The binder covers a broad surface of the bacterial ribosomal protein S18 acetylase RimI, spanning helices, strands and loops where aromatic side chains lie among many charged ones.

Target sequence: MPAAPPPAPLPPATIRPATPEDAPGCAIVHHTSWVETYGGLLPAEHWETDTLEARTATWRRWLAGELTAVVAELDGRVVGVAFADRGREVGGHAPVRDRELWLLYVLAEHHGTGIGQALLGAVVPPGVPAQLWVVEENPRARRFYERHGFVPDGARFVDERLDLAEVRHVR

Starting 80-residue minibinder: SDEEKIRRYLRLLNRKIDENPEDAVEALDLVVSAIRADGVSFDRQVFYRLVKEYLEENSDLKIPKKVLGAPGFDFIYAVN

The predicted pose of the binder on its target:
Amino acid sequence: MPAAPPPAPLPPATIRPATPEDAPGCAIVHHTSWVETYGGLLPAEHWETDTLEARTATWRRWLAGELTAVVAELDGRVVGVAFADRGREVGGHAPVRDRELWLLYVLAEHHGTGIGQALLGAVVPPGVPAQLWVVEENPRARRFYERHGFVPDGARFVDERLDLAEVRHVR
Amino acid sequence: SDEEKIRRYLRLLNRKIDENPEDAVEALDLVVSAIRADGVSFDRQVFYRLVKEYLEENSDLKIPKKVLGAPGFDFIYAVN
Repeated sequence: MPAAPPPAPLPPATIRPATPEDAPGCAIVHHTSWVETYGGLLPAEHWETDTLEARTATWRRWLAGELTAVVAELDGRVVGVAFADRGREVGGHAPVRDRELWLLYVLAEHHGTGIGQALLGAVVPPGVPAQLWVVEENPRARRFYERHGFVPDGARFVDERLDLAEVRHVR
Repeated sequence: SDEEKIRRYLRLLNRKIDENPEDAVEALDLVVSAIRADGVSFDRQVFYRLVKEYLEENSDLKIPKKVLGAPGFDFIYAVN
């Protein structure tokens, strides 16, 4: 029987539930991560409407509602955000897990520090079966999820709005 | 069907836009928030397609095309 992976060192950041006051920080993390990850992959016109201002407004609405995101805070700044909820159908693929990681972003300067693992563990605890969709051409994210027990299950679709392929990983 | 579920929210979107046409992105965000609060599940690809069709069928409402790029659609997208 394979041994469980050792527990990660505690990250320097504080992992806590998001509050509505976190909306600007969450928006910065979300938007910056998209630009860094997908800026070379998405059509140029995408960025005309996907602005930091737009994401800040959206995060304000999400956090004022029932969205229960978790943030990583370091030195008074949000440096990561995650949210998990029910499994969803997408691209004609019915969900195969009750739990799904809907989003997980960490600012690039904080990659490899354990923050992503702490956020993942907060929203999808070890041992909880879950699914996620990750952009096929994002090898760093795919390696991260695979290290945490997620494996591709063969489901794939091309997102019509973004013209990006996504692949499902399950645990 | 997903189309039946989504069309209820398209009617809400239409009302929000009629109230404040220059704030169509805000209207989409509010509709997306309502979808989540109601716990309704459907394929986000179908949702995007039906919003796009709605805008094409209602071009006389002067809805900004930027709605199709709104970050509110991200509540349904893959992770980093």

All structures and outcomes here are computed predictions, with no affinity measurements behind them. Mutations always refer to the binder, and each design is compared with the current lead, initially the starting sequence.

What does R36E+F75R, in helices 2 and 5, do?

Result: Predicted affinity decreases sharply, and no reliable binding mode emerges. In the lead, R36 forms a salt bridge with target D85, while F75 rests against target W62 and W102. An acid facing an acid, or a charge among aromatic rings, could each be responsible.

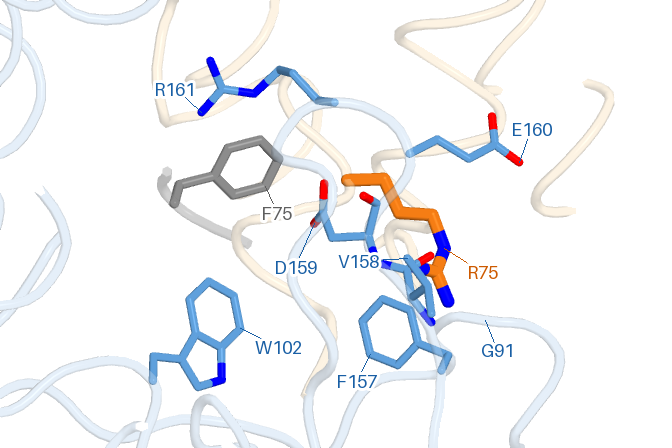
F75R overlaid on the earlier pose, with the old side chain gray, the new one orange and target residues, including W102 and F157, blue. Dashes in these pictures mark polar contacts in a single prediction; the text follows the consensus of the predictions, so the two can differ.

How does E26M+P71L+N80L fare?

Result: It ranks far lower, with its placement uncertain. Before mutation, E26 in helix 2 lies against target R61, P71 in helix 5 meets target A54 and R55, and the terminal N80 grazes target Y38 and Y105. The effects of the three hydrophobic replacements cannot be separated.

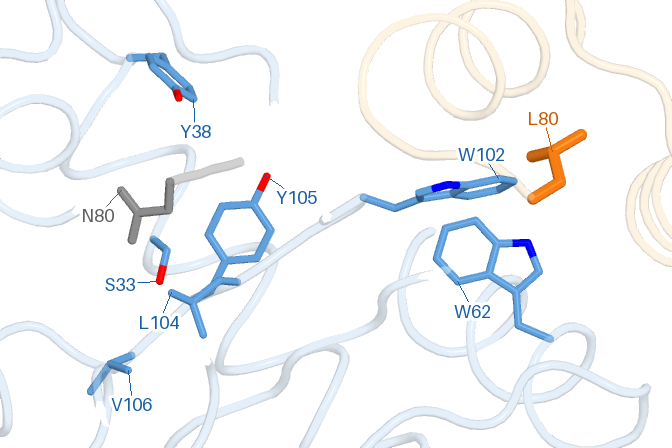
N80L overlaid on the earlier pose, near target Y38, L104 and Y105.

Does F42R+G69S+P71I help or hurt?

Result: It is predicted to be very harmful, leaving no dependable pose. The lead's loop residue F42 only brushes target E89, but the backbone of G69 in helix 4 hydrogen-bonds to target T49. Replacing both glycine and proline may disturb the backbone shape where helices 4 and 5 meet.

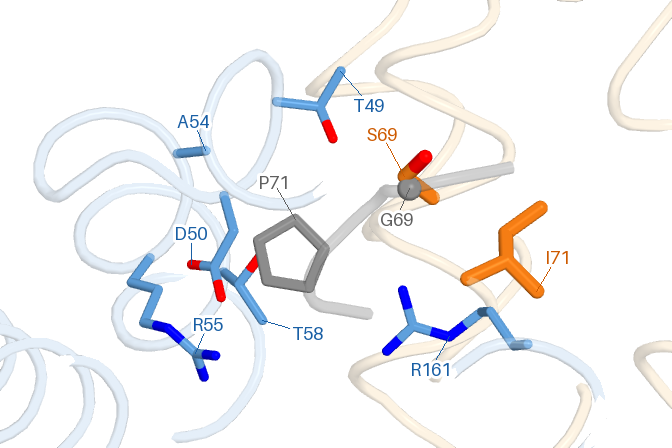
P71I and G69S overlaid on the earlier pose, near target T49, A54 and R55.

What happens with R44A alone, in helix 3?

Result: Predicted affinity is much lower, and the complex is poorly defined. R44 sits near the like-charged target R88, but also contacts target V90 and pairs with target E166. Alanine cannot supply that salt bridge, which may matter in this sequence.

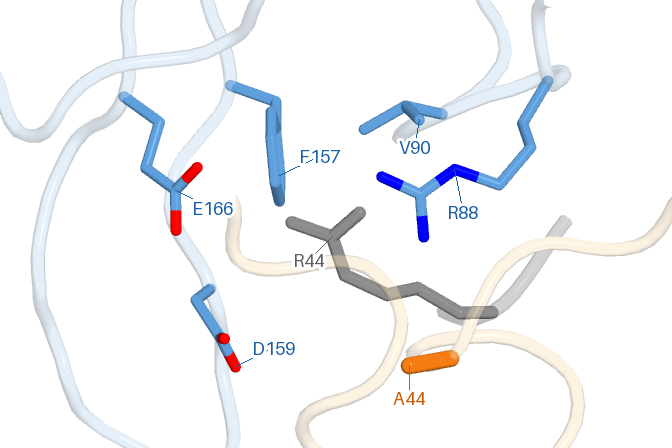
R44A beside target R88, V90 and E166.

And I76Q, in helix 5?

Result: The design is predicted to bind far worse and cannot be placed with confidence. I76 makes only glancing contact with target R88, so its contacts do not explain the loss. Perhaps this helix needs a hydrophobic residue here to hold its position.

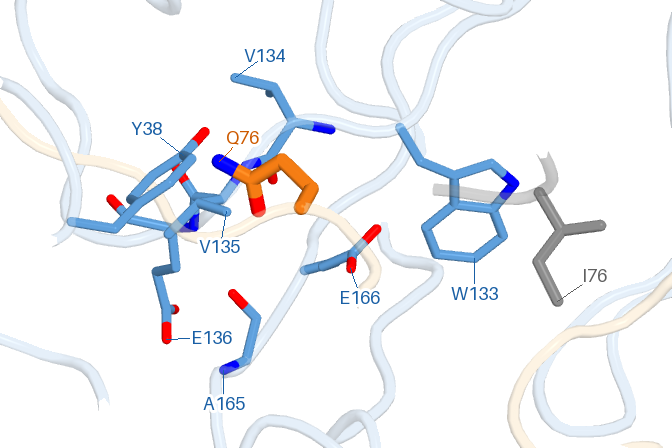
I76Q overlaid on the earlier pose, near target W133, V135 and E166.

Where does Q45F+G69L rank?

Result: It ranks far lower, without a trustworthy pose. Q45 in helix 3 hydrogen-bonds to the backbone of target V158 and E160, which a phenylalanine side chain cannot do. The added bulk at binder position 69 may also contribute.

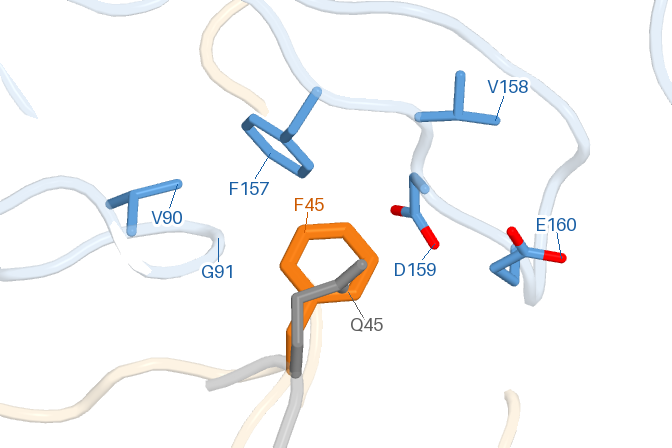
Q45F beside target F157, V158 and E160.

What about a larger aromatic ring, F75W?

Result: Predicted affinity increases, making this the current lead. F75 nestles against target W62 and W102 and hydrogen-bonds through its backbone to target R88, whereas W75 only skims R88 and W102. These lighter contacts do not account for the gain.

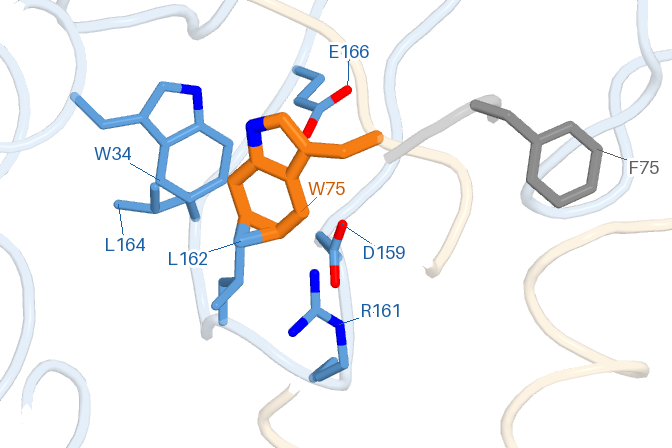
F75W near target W34, R161 and L162, with the old binder overlaid on the new pose.

How does this lead respond to P71R?

Result: Predicted affinity decreases steeply, and the binder's position becomes unclear. P71 fits against target A54 and R55. Arginine plausibly brings an unwelcome positive charge toward R55 while removing proline's backbone constraint.

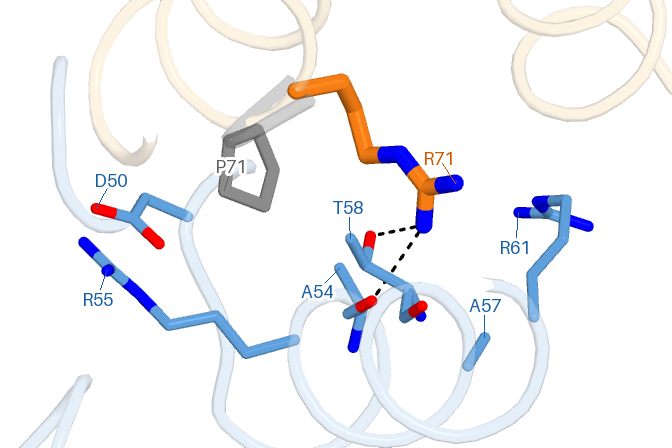
P71R beside target D50, A54 and R55.

What does the pair P71R+I76L do?

Result: It is predicted to bind much worse, again with no settled pose. The lead's I76 lightly touches target R88, W133, F157 and E166. Leucine keeps its hydrophobic character, and the previous design suggests that P71R is enough to explain the drop.

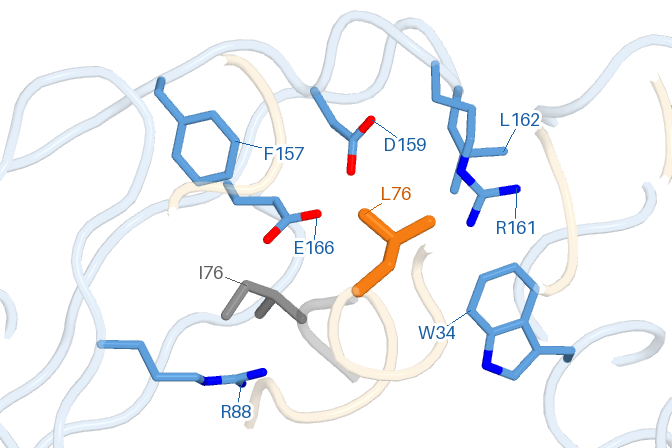
I76L overlaid on the earlier pose, near target R88, F157 and E166.

How does R44A+W75L+I76L compare?

Result: It ranks higher, and all three mutations carry forward. Where W75 makes only light contact, L75 settles against target W62, L67, F83 and W102, a hydrophobic patch that seems to suit leucine, and its backbone hydrogen-bonds to target R88. L76 just brushes R88, while binder Y77 gains contacts with target V90, F157 and R161.

A44 keeps a backbone hydrogen bond with target E89 and contact with V90, without placing a positive charge near R88. Since R44A alone is predicted to be very harmful in the starting sequence, its effect apparently depends on context, and no single mutation can take the credit.

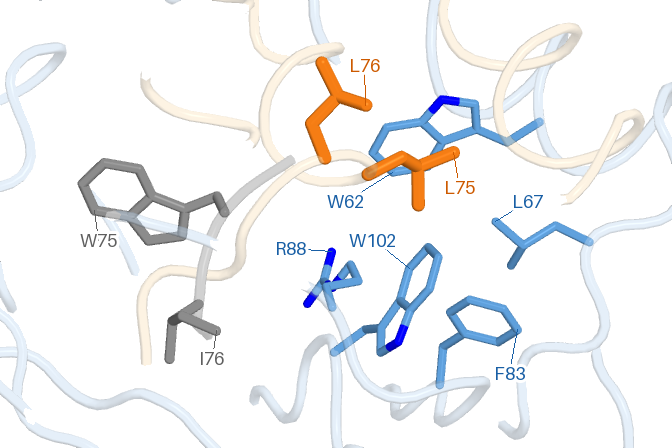
W75L and I76L near target W62, L67, R88 and W102, with the old binder overlaid on the new pose.

What does P71R do in this background?

Result: Predicted affinity is far lower, and no convincing complex forms in the model. The lead's P71 still rests on target A54 and R55, so the same concerns about charge and backbone shape probably apply.

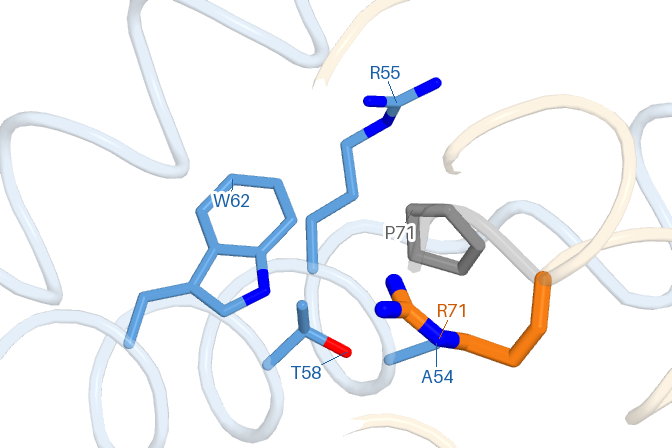
P71R overlaid on the earlier pose, near target A54, R55 and T58.

Is P71M+L75F+Y77F a gain or a loss?

Result: The combination is predicted to be very harmful, leaving the pose unresolved. It replaces the proline, enlarges the residue in the hydrophobic patch and removes the hydroxyl of Y77, a loop residue touching target D159 and R161. Losing proline is a plausible cause, though it is not isolated here.

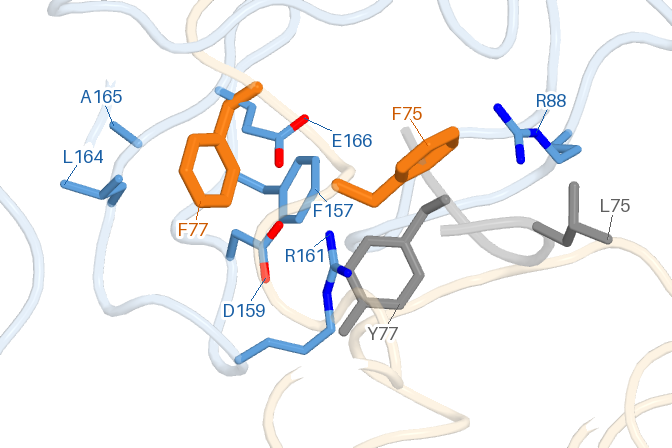
Y77F and L75F overlaid on the earlier pose, near target F157, D159 and R161.

What follows from replacing two acids with E26R+D43N?

Result: The design ranks much lower. R26 still touches target R61, but now with a like charge. D43, in a loop, lies against target E89 and V90 and hydrogen-bonds to the backbone of G91 and G92, whereas N43 barely reaches that stretch. Those bonds may be worth more than relieving repulsion from E89. A salt bridge from binder K65 to target E48 also disappears.

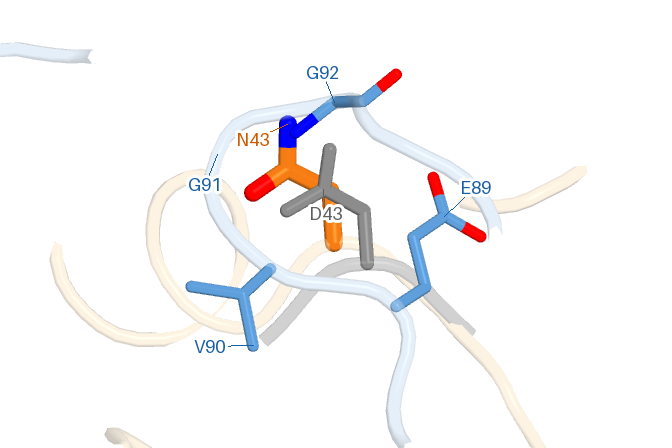
D43N beside target E89, V90, G91 and G92.

What is the effect of V25L, in helix 2?

Result: Predicted affinity decreases greatly. Both side chains only graze target R61, so the cause may be an indirect shift. Binder V79 gains contact with target V135, but binder A44, K65 and Y77 lose interactions with target V90, E48 and F157, respectively.

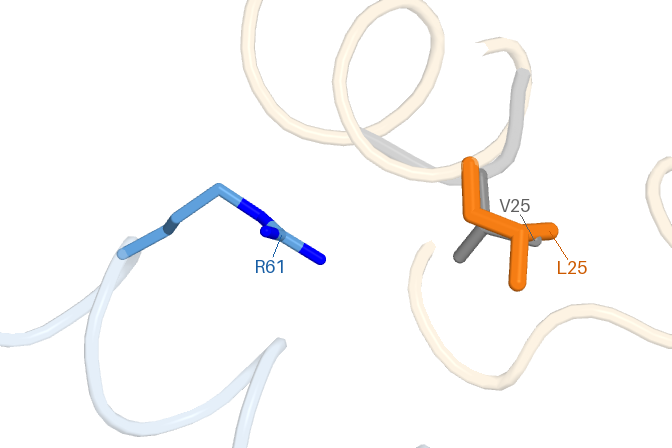
V25L beside target R61.

And I6L+P64R, in helices 1 and 4?

Result: The pair is predicted to be helpful and joins the current lead. Neither position contacts the target steadily, before or after. Elsewhere, binder R36 gains contacts with target L67 and F83 and a backbone hydrogen bond to R86, and binder D2 no longer sits near the like-charged target E89. Binder A44 and L75 lose contact with target V90 and F83, respectively. The benefit seems indirect and cannot be assigned to either mutation.

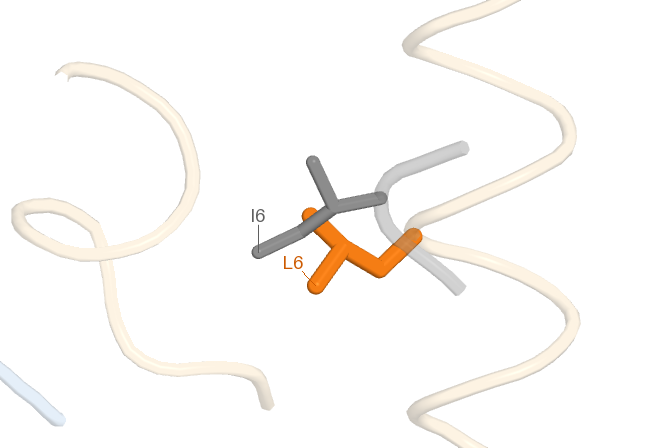
I6L, with no target residue close enough to draw.

How does V25M+Y48L turn out?

Result: It is predicted to bind far worse. M25 only skims target A54 and R61. In helix 3, Y48 lies against target E160 and R161, while L48 keeps just R161. Losing the broad aromatic face may matter, but so may enlarging position 25, as V25L suggests.

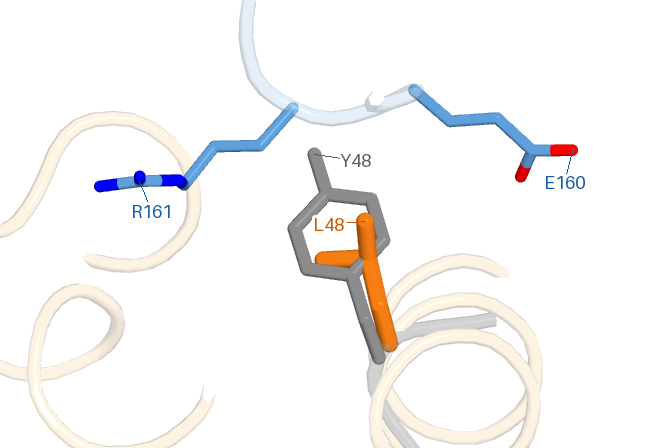
Y48L beside target E160 and R161.

The best design overall is I6L+R44A+P64R+F75L+I76L, which ranks far higher than the start and has a confidently predicted interface.

Final sequence: SDEEKLRRYLRLLNRKIDENPEDAVEALDLVVSAIRADGVSFDAQVFYRLVKEYLEENSDLKIRKKVLGAPGFDLLYAVN

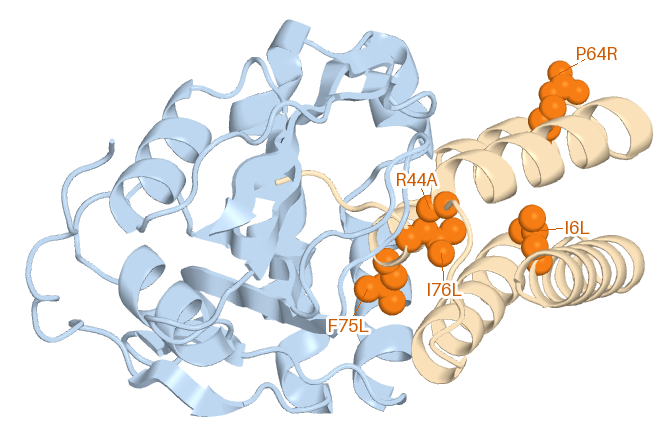
The final complex, with the target pale blue, the binder pale orange and side chains that differ from the start as orange spheres.

Against this target, the predictions favor a binder whose helix 5 holds proline at 71 against target A54 and R55, a hydrophobic residue at 75 for target W62, L67 and W102, and a nonpolar residue at 76. Leucine serves at both 75 and 76 when accompanied by alanine at 44.

Around these, the favored design keeps binder R36 paired with target D85, binder D43 and Q45 hydrogen-bonded to target backbone, and binder Y48 and Y77 against target R161, although these positions are tested only in combinations. Salt bridges from binder D29, R49, K65 and D74 and contacts from binder V79 and N80 also support the modelled interface, without individual tests. The predictions argue against replacing P71, especially with arginine, putting charged or polar side chains at 75 or 76, and enlarging V25.